# Fitting a nanobody to a putative bacterial endonuclease

A glutamate on one of the target's helices sits against the starting nanobody's CDR2 loop, with an aspartate close by. The target is a putative endonuclease from bacteria, possibly just one domain of it. Every structure and binding effect described here comes from computation, not measurement.

Target sequence: MVYVYMVRCKNNALYTGWTTDLERRIIEHNNGTGSKYTRANRPVELVYFEEIDDKFAATKREYAIKQLNKAEKELLVSSFKLQTSCE

Starting nanobody: QVQLQESGGGLVQAGGSLRLSCAASGSISSSSMMTWYRQAPGKQREWVATMFRRGGTNYASSVEGRFTLSRDNAKNTVYLQMNSLKPEDTAVYYCNLRRRSRQYWGQGTQVTVSS

In silico complex, binder last:
């Protein structure tokens, strides 16, 4: 199981990545060992993820998301938060 | 179906402490991510803290060092220990459980911090 994800950084920017382990990767970002960008803009919140079957598909999807503008990325984030109700 | 019940809110003076609970009607340990949000009147809902299924945690900068997550898997409950409370922490606190593609929300618990 592979994940493509986005985190919300302290500066309100969205950072896109892929990983085989969401929990480990988000902890790495918040410990300052994830990336240069997220280290400088900690803490980060996981706000979007997709489960993907293999690494090649995940890499392709990550690239596709990175090509989106800010508004398009924000639509993915908001749609993700609305997938279920409180009932 | 999973139901969530928040409890532990109330009125407290600045500098005080409260412990919030979020009890789930099903298992939370193996496939679940638990997040606390809060919403003050007239403001958008704000992320507070997340506990991942293996127990890793991360916190918003506004609460880092003051709030601590913990859980009791036998009771299917996540706790938010809130110390050094400030008037700015006044809000309705909501817990959220994400299990794969589904989310569940509690009804919220009011926290009021007086100066």

Numbering runs sequentially along each chain, without an antibody scheme. The glutamate is the target's E23 and the aspartate is D21. Elsewhere, the binder's CDR1 and framework meet the target's P43 to L46, while CDR3 reaches its F49 and the stretch from F80 onward. Each mutant is compared with the parent, meaning the best design so far.

## CDR2 at the helix, CDR3 at the tail

What does T57D do at the edge of the binder's CDR2?

Result: The substitution is predicted to be very harmful. T57 only grazes the target's I27, and with aspartate the nanobody has no reliable docked position. A charge beside a hydrophobic residue may be costly, but so faint a contact explains little.

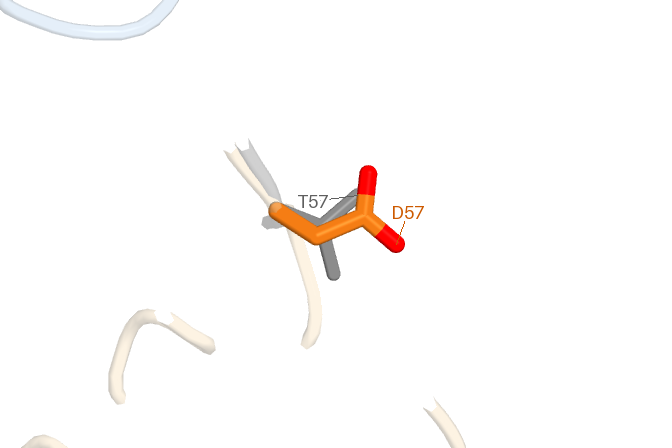
T57D overlaid on the parent's pose, with the old side chain gray and the new one orange; target residues, blue in these close-ups, are too distant to appear. Only one of the repeated predictions is pictured each time, with dashes for its possible hydrogen bonds; some don't hold up in repeat predictions, and the text doesn't count them.

How does R54K in CDR2 fare alongside S101W in CDR3?

Result: This mutant is far inferior by the score. The binder's R54 forms salt bridges with the target's D21 and E23, while S101 brushes the target's Q83 and T84. Lysine keeps the charge and tryptophan adds considerable bulk, but the mutant's placement is too uncertain to show which matters.

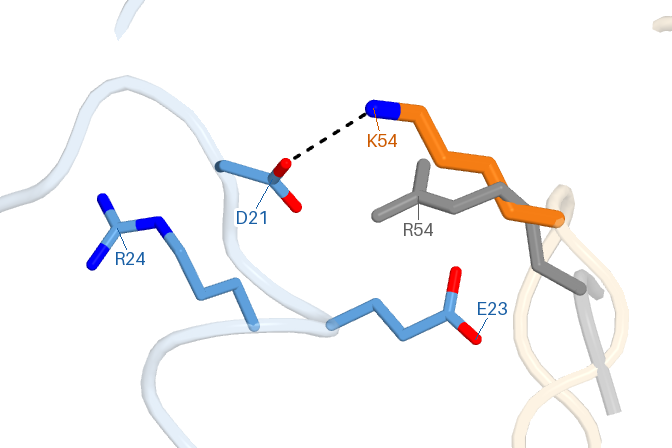
R54K beside the target's D21, E23 and R24.

What if the binder takes F52D and R98F together?

Result: The pair is predicted to be severely harmful. F52 lies against the target's E23, I26 and I27. R98 rests on the target's F49 and F80 and hydrogen-bonds to Q83 and the F80 backbone. No dependable complex emerges, plausibly because aspartate brings negative charge to a hydrophobic patch beside E23, though R98F may contribute.

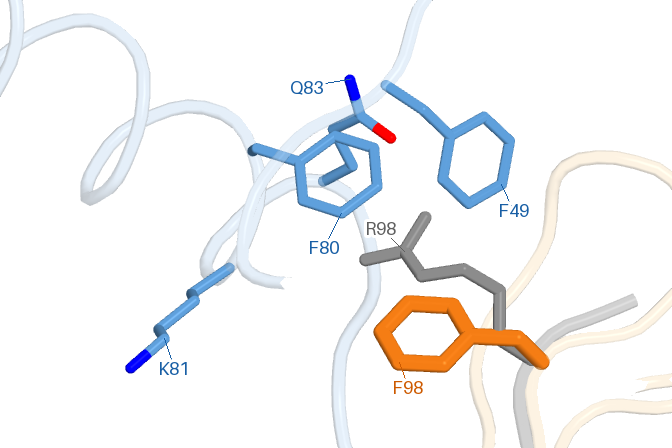
R98F on the parent's pose, near the target's F49, F80, K81 and Q83.

Can the binder accommodate R54K, R98L and R102K at once?

Result: By the score, the triple mutant is greatly inferior. Two of these arginines make several target contacts, whereas R102 merely skims the target's T84. All three flat, hydrogen-bonding guanidinium groups disappear together, and without a credible pose their effects cannot be separated.

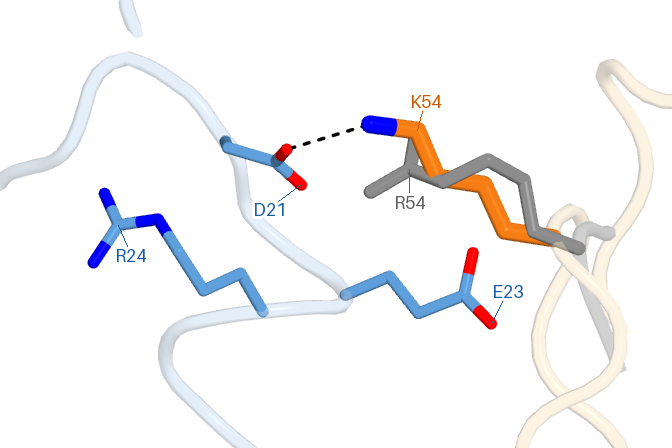
R54K with the target's D21, E23 and R24.

What happens with G56H in CDR2 and S101L in CDR3?

Result: Together they are predicted to be very harmful. The binder's G56 hydrogen-bonds through its backbone to the target's E23, while S101 is peripheral. The mutant cannot be placed with confidence. Histidine may crowd a loop that approaches the helix closely, although leucine could share the blame.

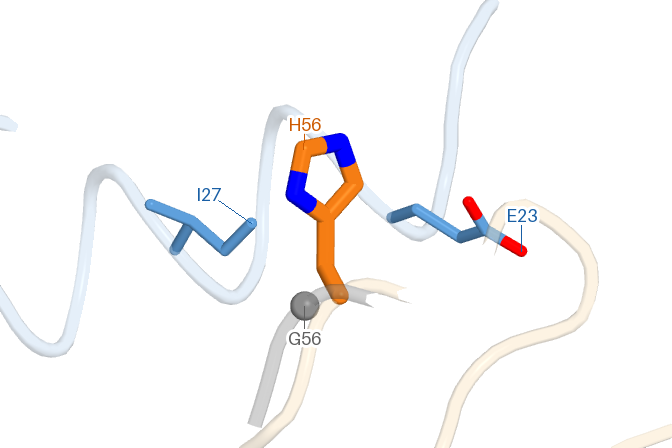
G56H near the target's E23 and I27.

How do two aromatic substitutions, R54Y and R98F, perform?

Result: The mutant is inferior by a wide margin in the score, and its docking is uncertain. Tyrosine cannot reproduce R54's salt bridges to the target's D21 and E23. Phenylalanine might suit the target's F49 and F80, but any benefit is hidden in this pairing.

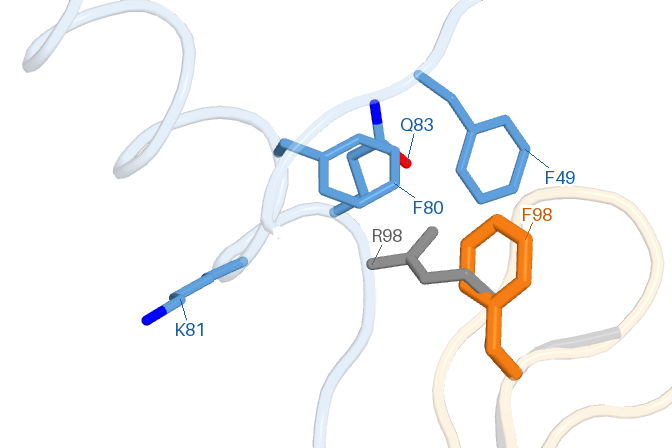
R98F superimposed on the parent's pose, with the target's F49, F80, K81 and Q83.

What follows from combining F52H with Q103S?

Result: The prediction is that this is highly harmful, and no trustworthy pose remains. Histidine offers the target's I26 and I27 a smaller, more polar ring than F52 does. Serine may be too short to keep the binder's hydrogen bond from Q103 to the target's K81 backbone. Either change could be responsible.

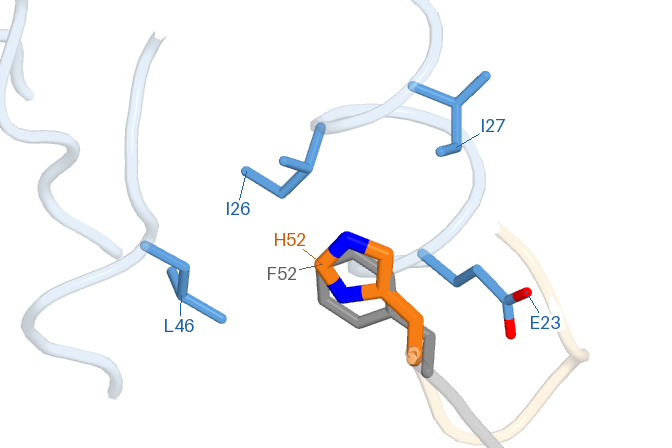
F52H on the parent's pose, among the target's E23, I26, I27 and L46.

What does G55H do on its own in CDR2?

Result: It is predicted to be very harmful. The binder's G55 has only marginal contact with the target's E23, yet the mutant loses its defined position. Glycine allows backbone angles that other residues resist, so the cause may lie in the loop's shape.

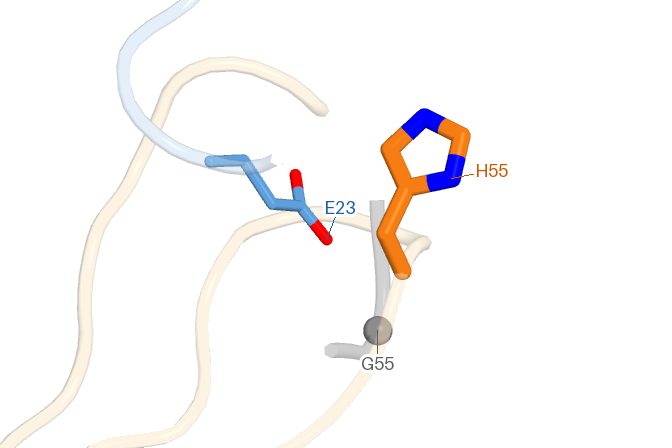
G55H laid onto the parent's pose, next to the target's E23.

How does the binder respond to F52I with S101L?

Result: The score marks this mutant as far inferior. Isoleucine is hydrophobic, but its branched shape may not cover the target's I26 and I27 as F52's flat ring does. With no reliable pose, and leucine also replacing the lightly engaged S101, that remains a guess.

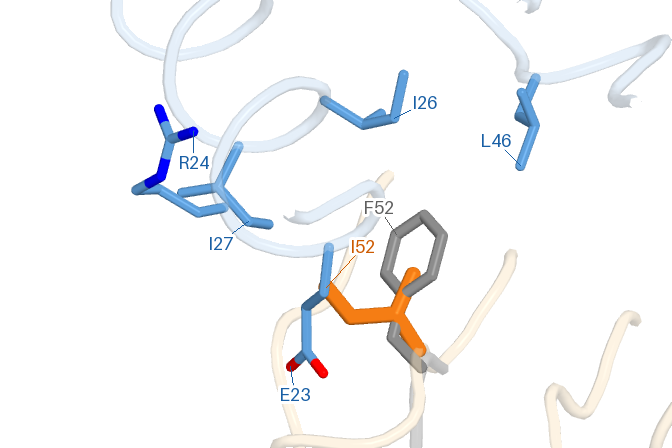
F52I on the parent's pose, facing the target's E23, R24, I26, I27 and L46.

What comes of N58V and Y59L in CDR2, joined by R98Y in CDR3?

Result: The trio is predicted to be very helpful, and this mutant becomes the parent. The binder's N58 hydrogen-bonds to the target's V44 backbone, whereas V58 leans on the target's N30. Position 59 stays at the fringe of the target's P43. Y98 keeps the packing against the target's F49 and F80 but gives up arginine's hydrogen bonds.

The binder also loses R100's salt bridge to the target's E51 and Q103's bond to the target's K81 backbone. Better nonpolar fit may outweigh these polar losses, but no single substitution can be credited.

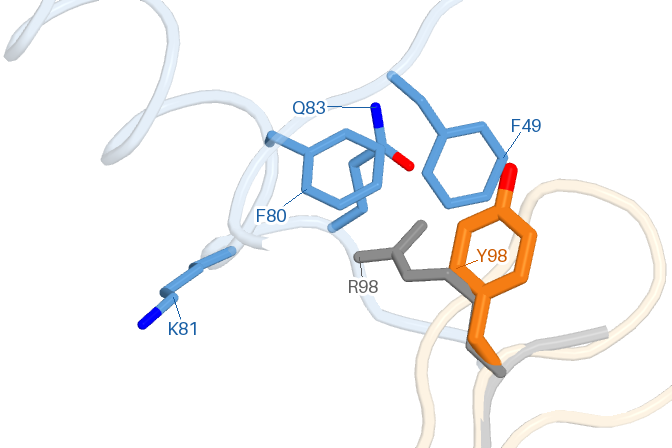
R98Y with the target's F49, F80, K81 and Q83.

## The acidic pair

What does R54K do alone in this parent?

Result: Lysine is predicted to be strongly harmful. It keeps the salt bridge to the target's D21, along with the packing and backbone hydrogen bond to E23, but loses the E23 salt bridge. The binder's F52 also slips off the target's I27. Arginine's broad tip probably spans both acids in a way that lysine's single amino group cannot.

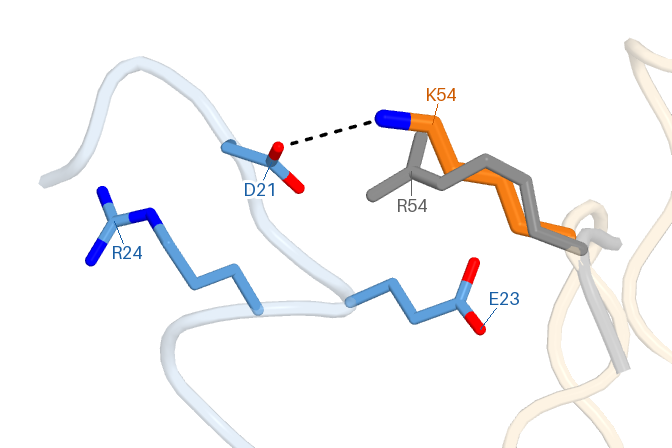
R54K against the target's D21, E23 and R24.

And what about R54H?

Result: This mutant is far inferior by the score and has no convincing pose. Histidine is shorter than arginine and mostly uncharged at neutral pH, so it is probably a poor partner for the target's D21 and E23.

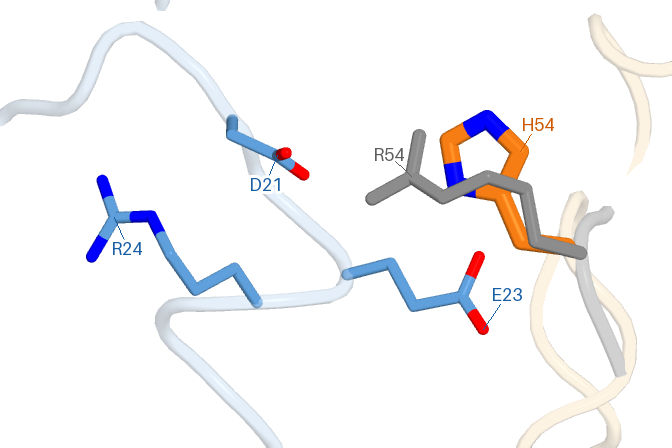
R54H overlaid on the parent's pose, by the target's D21, E23 and R24.

## The tail and the strand

How does R102A affect CDR3?

Result: It is predicted to be helpful and is carried forward. In the parent, the binder's R102 contacts the target's S85 and forms a salt bridge with E87. Alanine gives up that bridge and nestles against the target's T84 and S85. The binder's Q103 gains packing on the target's K81 and a backbone-to-backbone hydrogen bond with Q83. A small side chain seems to let the two chains lie closer.

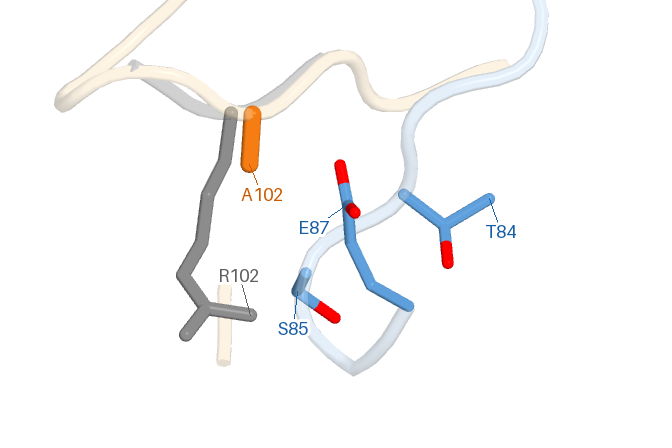
R102A beside the target's T84, S85 and E87.

What is the effect of M33V in CDR1?

Result: The mutant is inferior by the score, so methionine stays. The binder's M33 reaches L46 on a target strand, while valine holds no lasting contact. Both are hydrophobic, which suggests that length is what counts here.

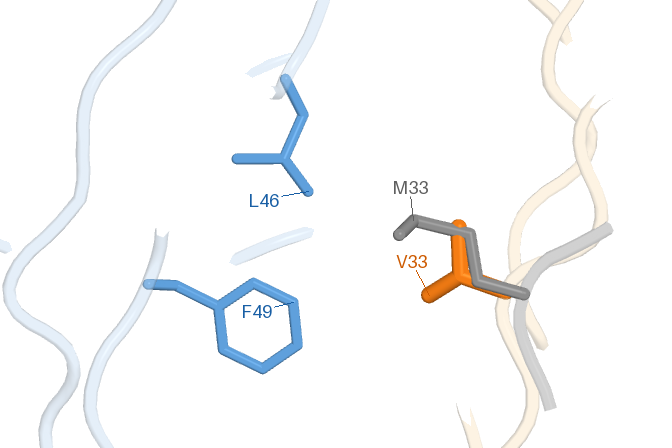
M33V near the target's L46 and F49.

What if L59Y restores the binder's original tyrosine while S101G trims CDR3?

Result: By the score this mutant is superior, and it takes over as parent. Position 59 still only brushes the target's P43. Where S101 scarcely meets the target's Q83, G101 makes a backbone hydrogen bond to it. Glycine's flexibility may allow that bond, though tyrosine's share of the gain is unknown.

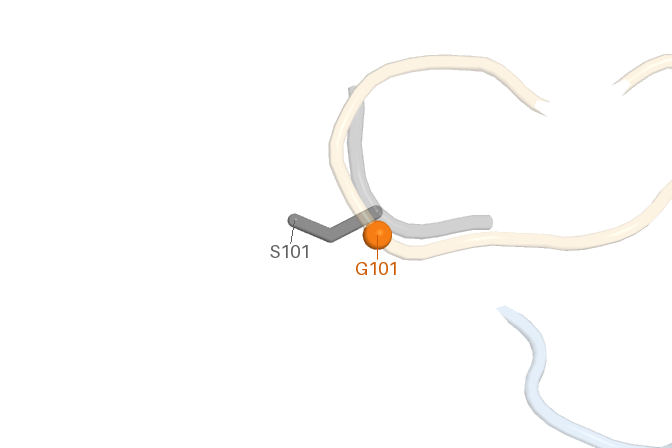
S101G, with no target residue near enough to be drawn.

## CDR2 and the aromatic contacts

How do G55N and Y59S fare together?

Result: They are predicted to be very harmful, leaving the docking unresolved. In this parent, the binder's G55 makes a backbone hydrogen bond to the target's E23, and Y59 lightly meets the target's P43. As with histidine, replacing G55 may distort the turn, but Y59S could also matter.

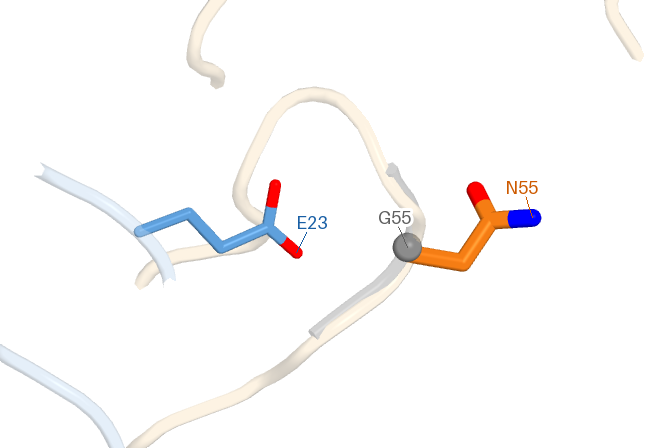
G55N placed on the parent's pose, beside the target's E23.

What does R54K do now that CDR3 has changed further?

Result: It is again predicted to be harmful, though less sharply than before. The binder's K54 keeps the salt bridge to the target's D21 and its other contacts with E23, but the E23 salt bridge is missing once more. Positive charge alone appears insufficient.

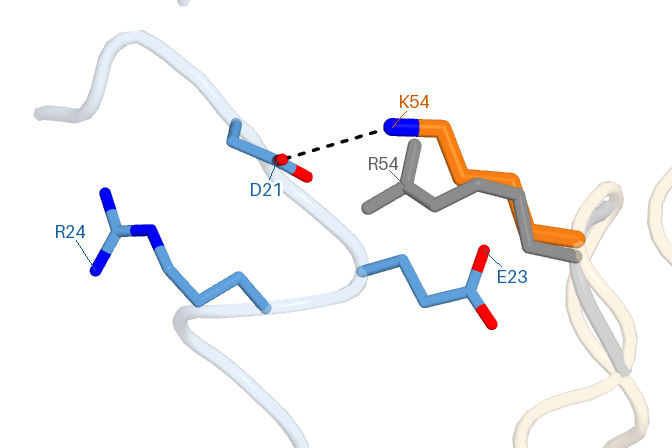
R54K facing the target's D21, E23 and R24.

What happens when R53S, Y59W and Y98W enter the binder together?

Result: The score rates this mutant far inferior, and no firm pose is found. R53 and Y59 sit at the margins of the target's E23 and P43, respectively, while Y98 lies against the target's F49 and F80. Tryptophan may be too large there, but three simultaneous changes leave the cause open.

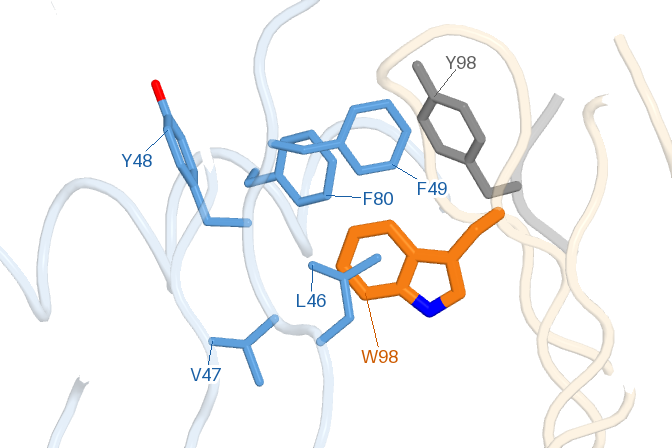
Y98W on the parent's pose, near the target's L46, V47, Y48, F49 and F80.

How does F52H fare when paired with Y104Q?

Result: This combination is predicted to be severely harmful, with no dependable docking. The binder's F52 covers the target's E23, I26 and I27, whereas Y104 just grazes the target's S85. A poorer fit on the helix is the likelier explanation, although Y104Q is never tested alone.

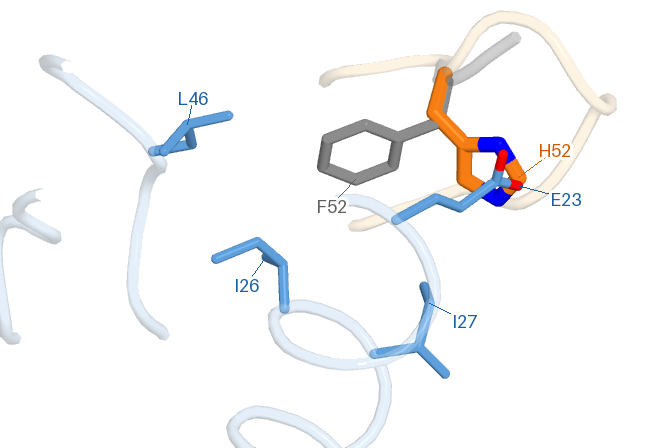
F52H superimposed on the parent's pose, with the target's E23, I26, I27 and L46.

## What this target wants

The best design carries N58V, R98Y, S101G and R102A. It is far superior to the start by the score, and its modelled interface is confident.

Final nanobody: QVQLQESGGGLVQAGGSLRLSCAASGSISSSSMMTWYRQAPGKQREWVATMFRRGGTVYASSVEGRFTLSRDNAKNTVYLQMNSLKPEDTAVYYCNLYRRGAQYWGQGTQVTVSS

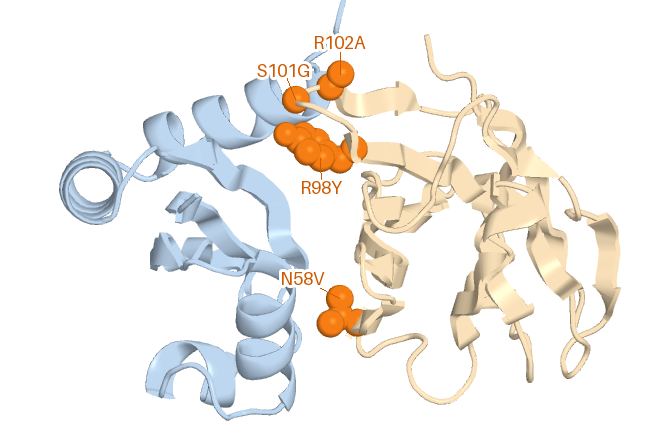
The whole final complex, with the target pale blue, the binder pale orange and side chains that differ from the start as orange spheres.

At the target's helix, the predictions favor arginine at binder position 54, bridging D21 and E23, and glycines at 55 and 56, whose backbones also bond to E23. They favor keeping the binder's F52 over the target's I26 and I27, although every replacement there comes with another change. The binder's V58 against the target's N30 belongs to the preferred combination.

Along the target's P43 to L46, the predictions favor the reach of the binder's M33, supported in the model by the untested framework residues Y37, W47 and S61. In CDR3, they favor a design with Y98 on the target's F49 and F80, and small residues at 101 and 102 that appear to let the loop, including Q103, settle along the target's K81 to S85.

The predictions argue against replacing the binder's R54, even with lysine, and against shortening M33, adding a side chain at 55 or placing aspartate at 57. The starting R100 salt bridge to the target's E51, and the later one from R102 to the target's E87, both appear expendable.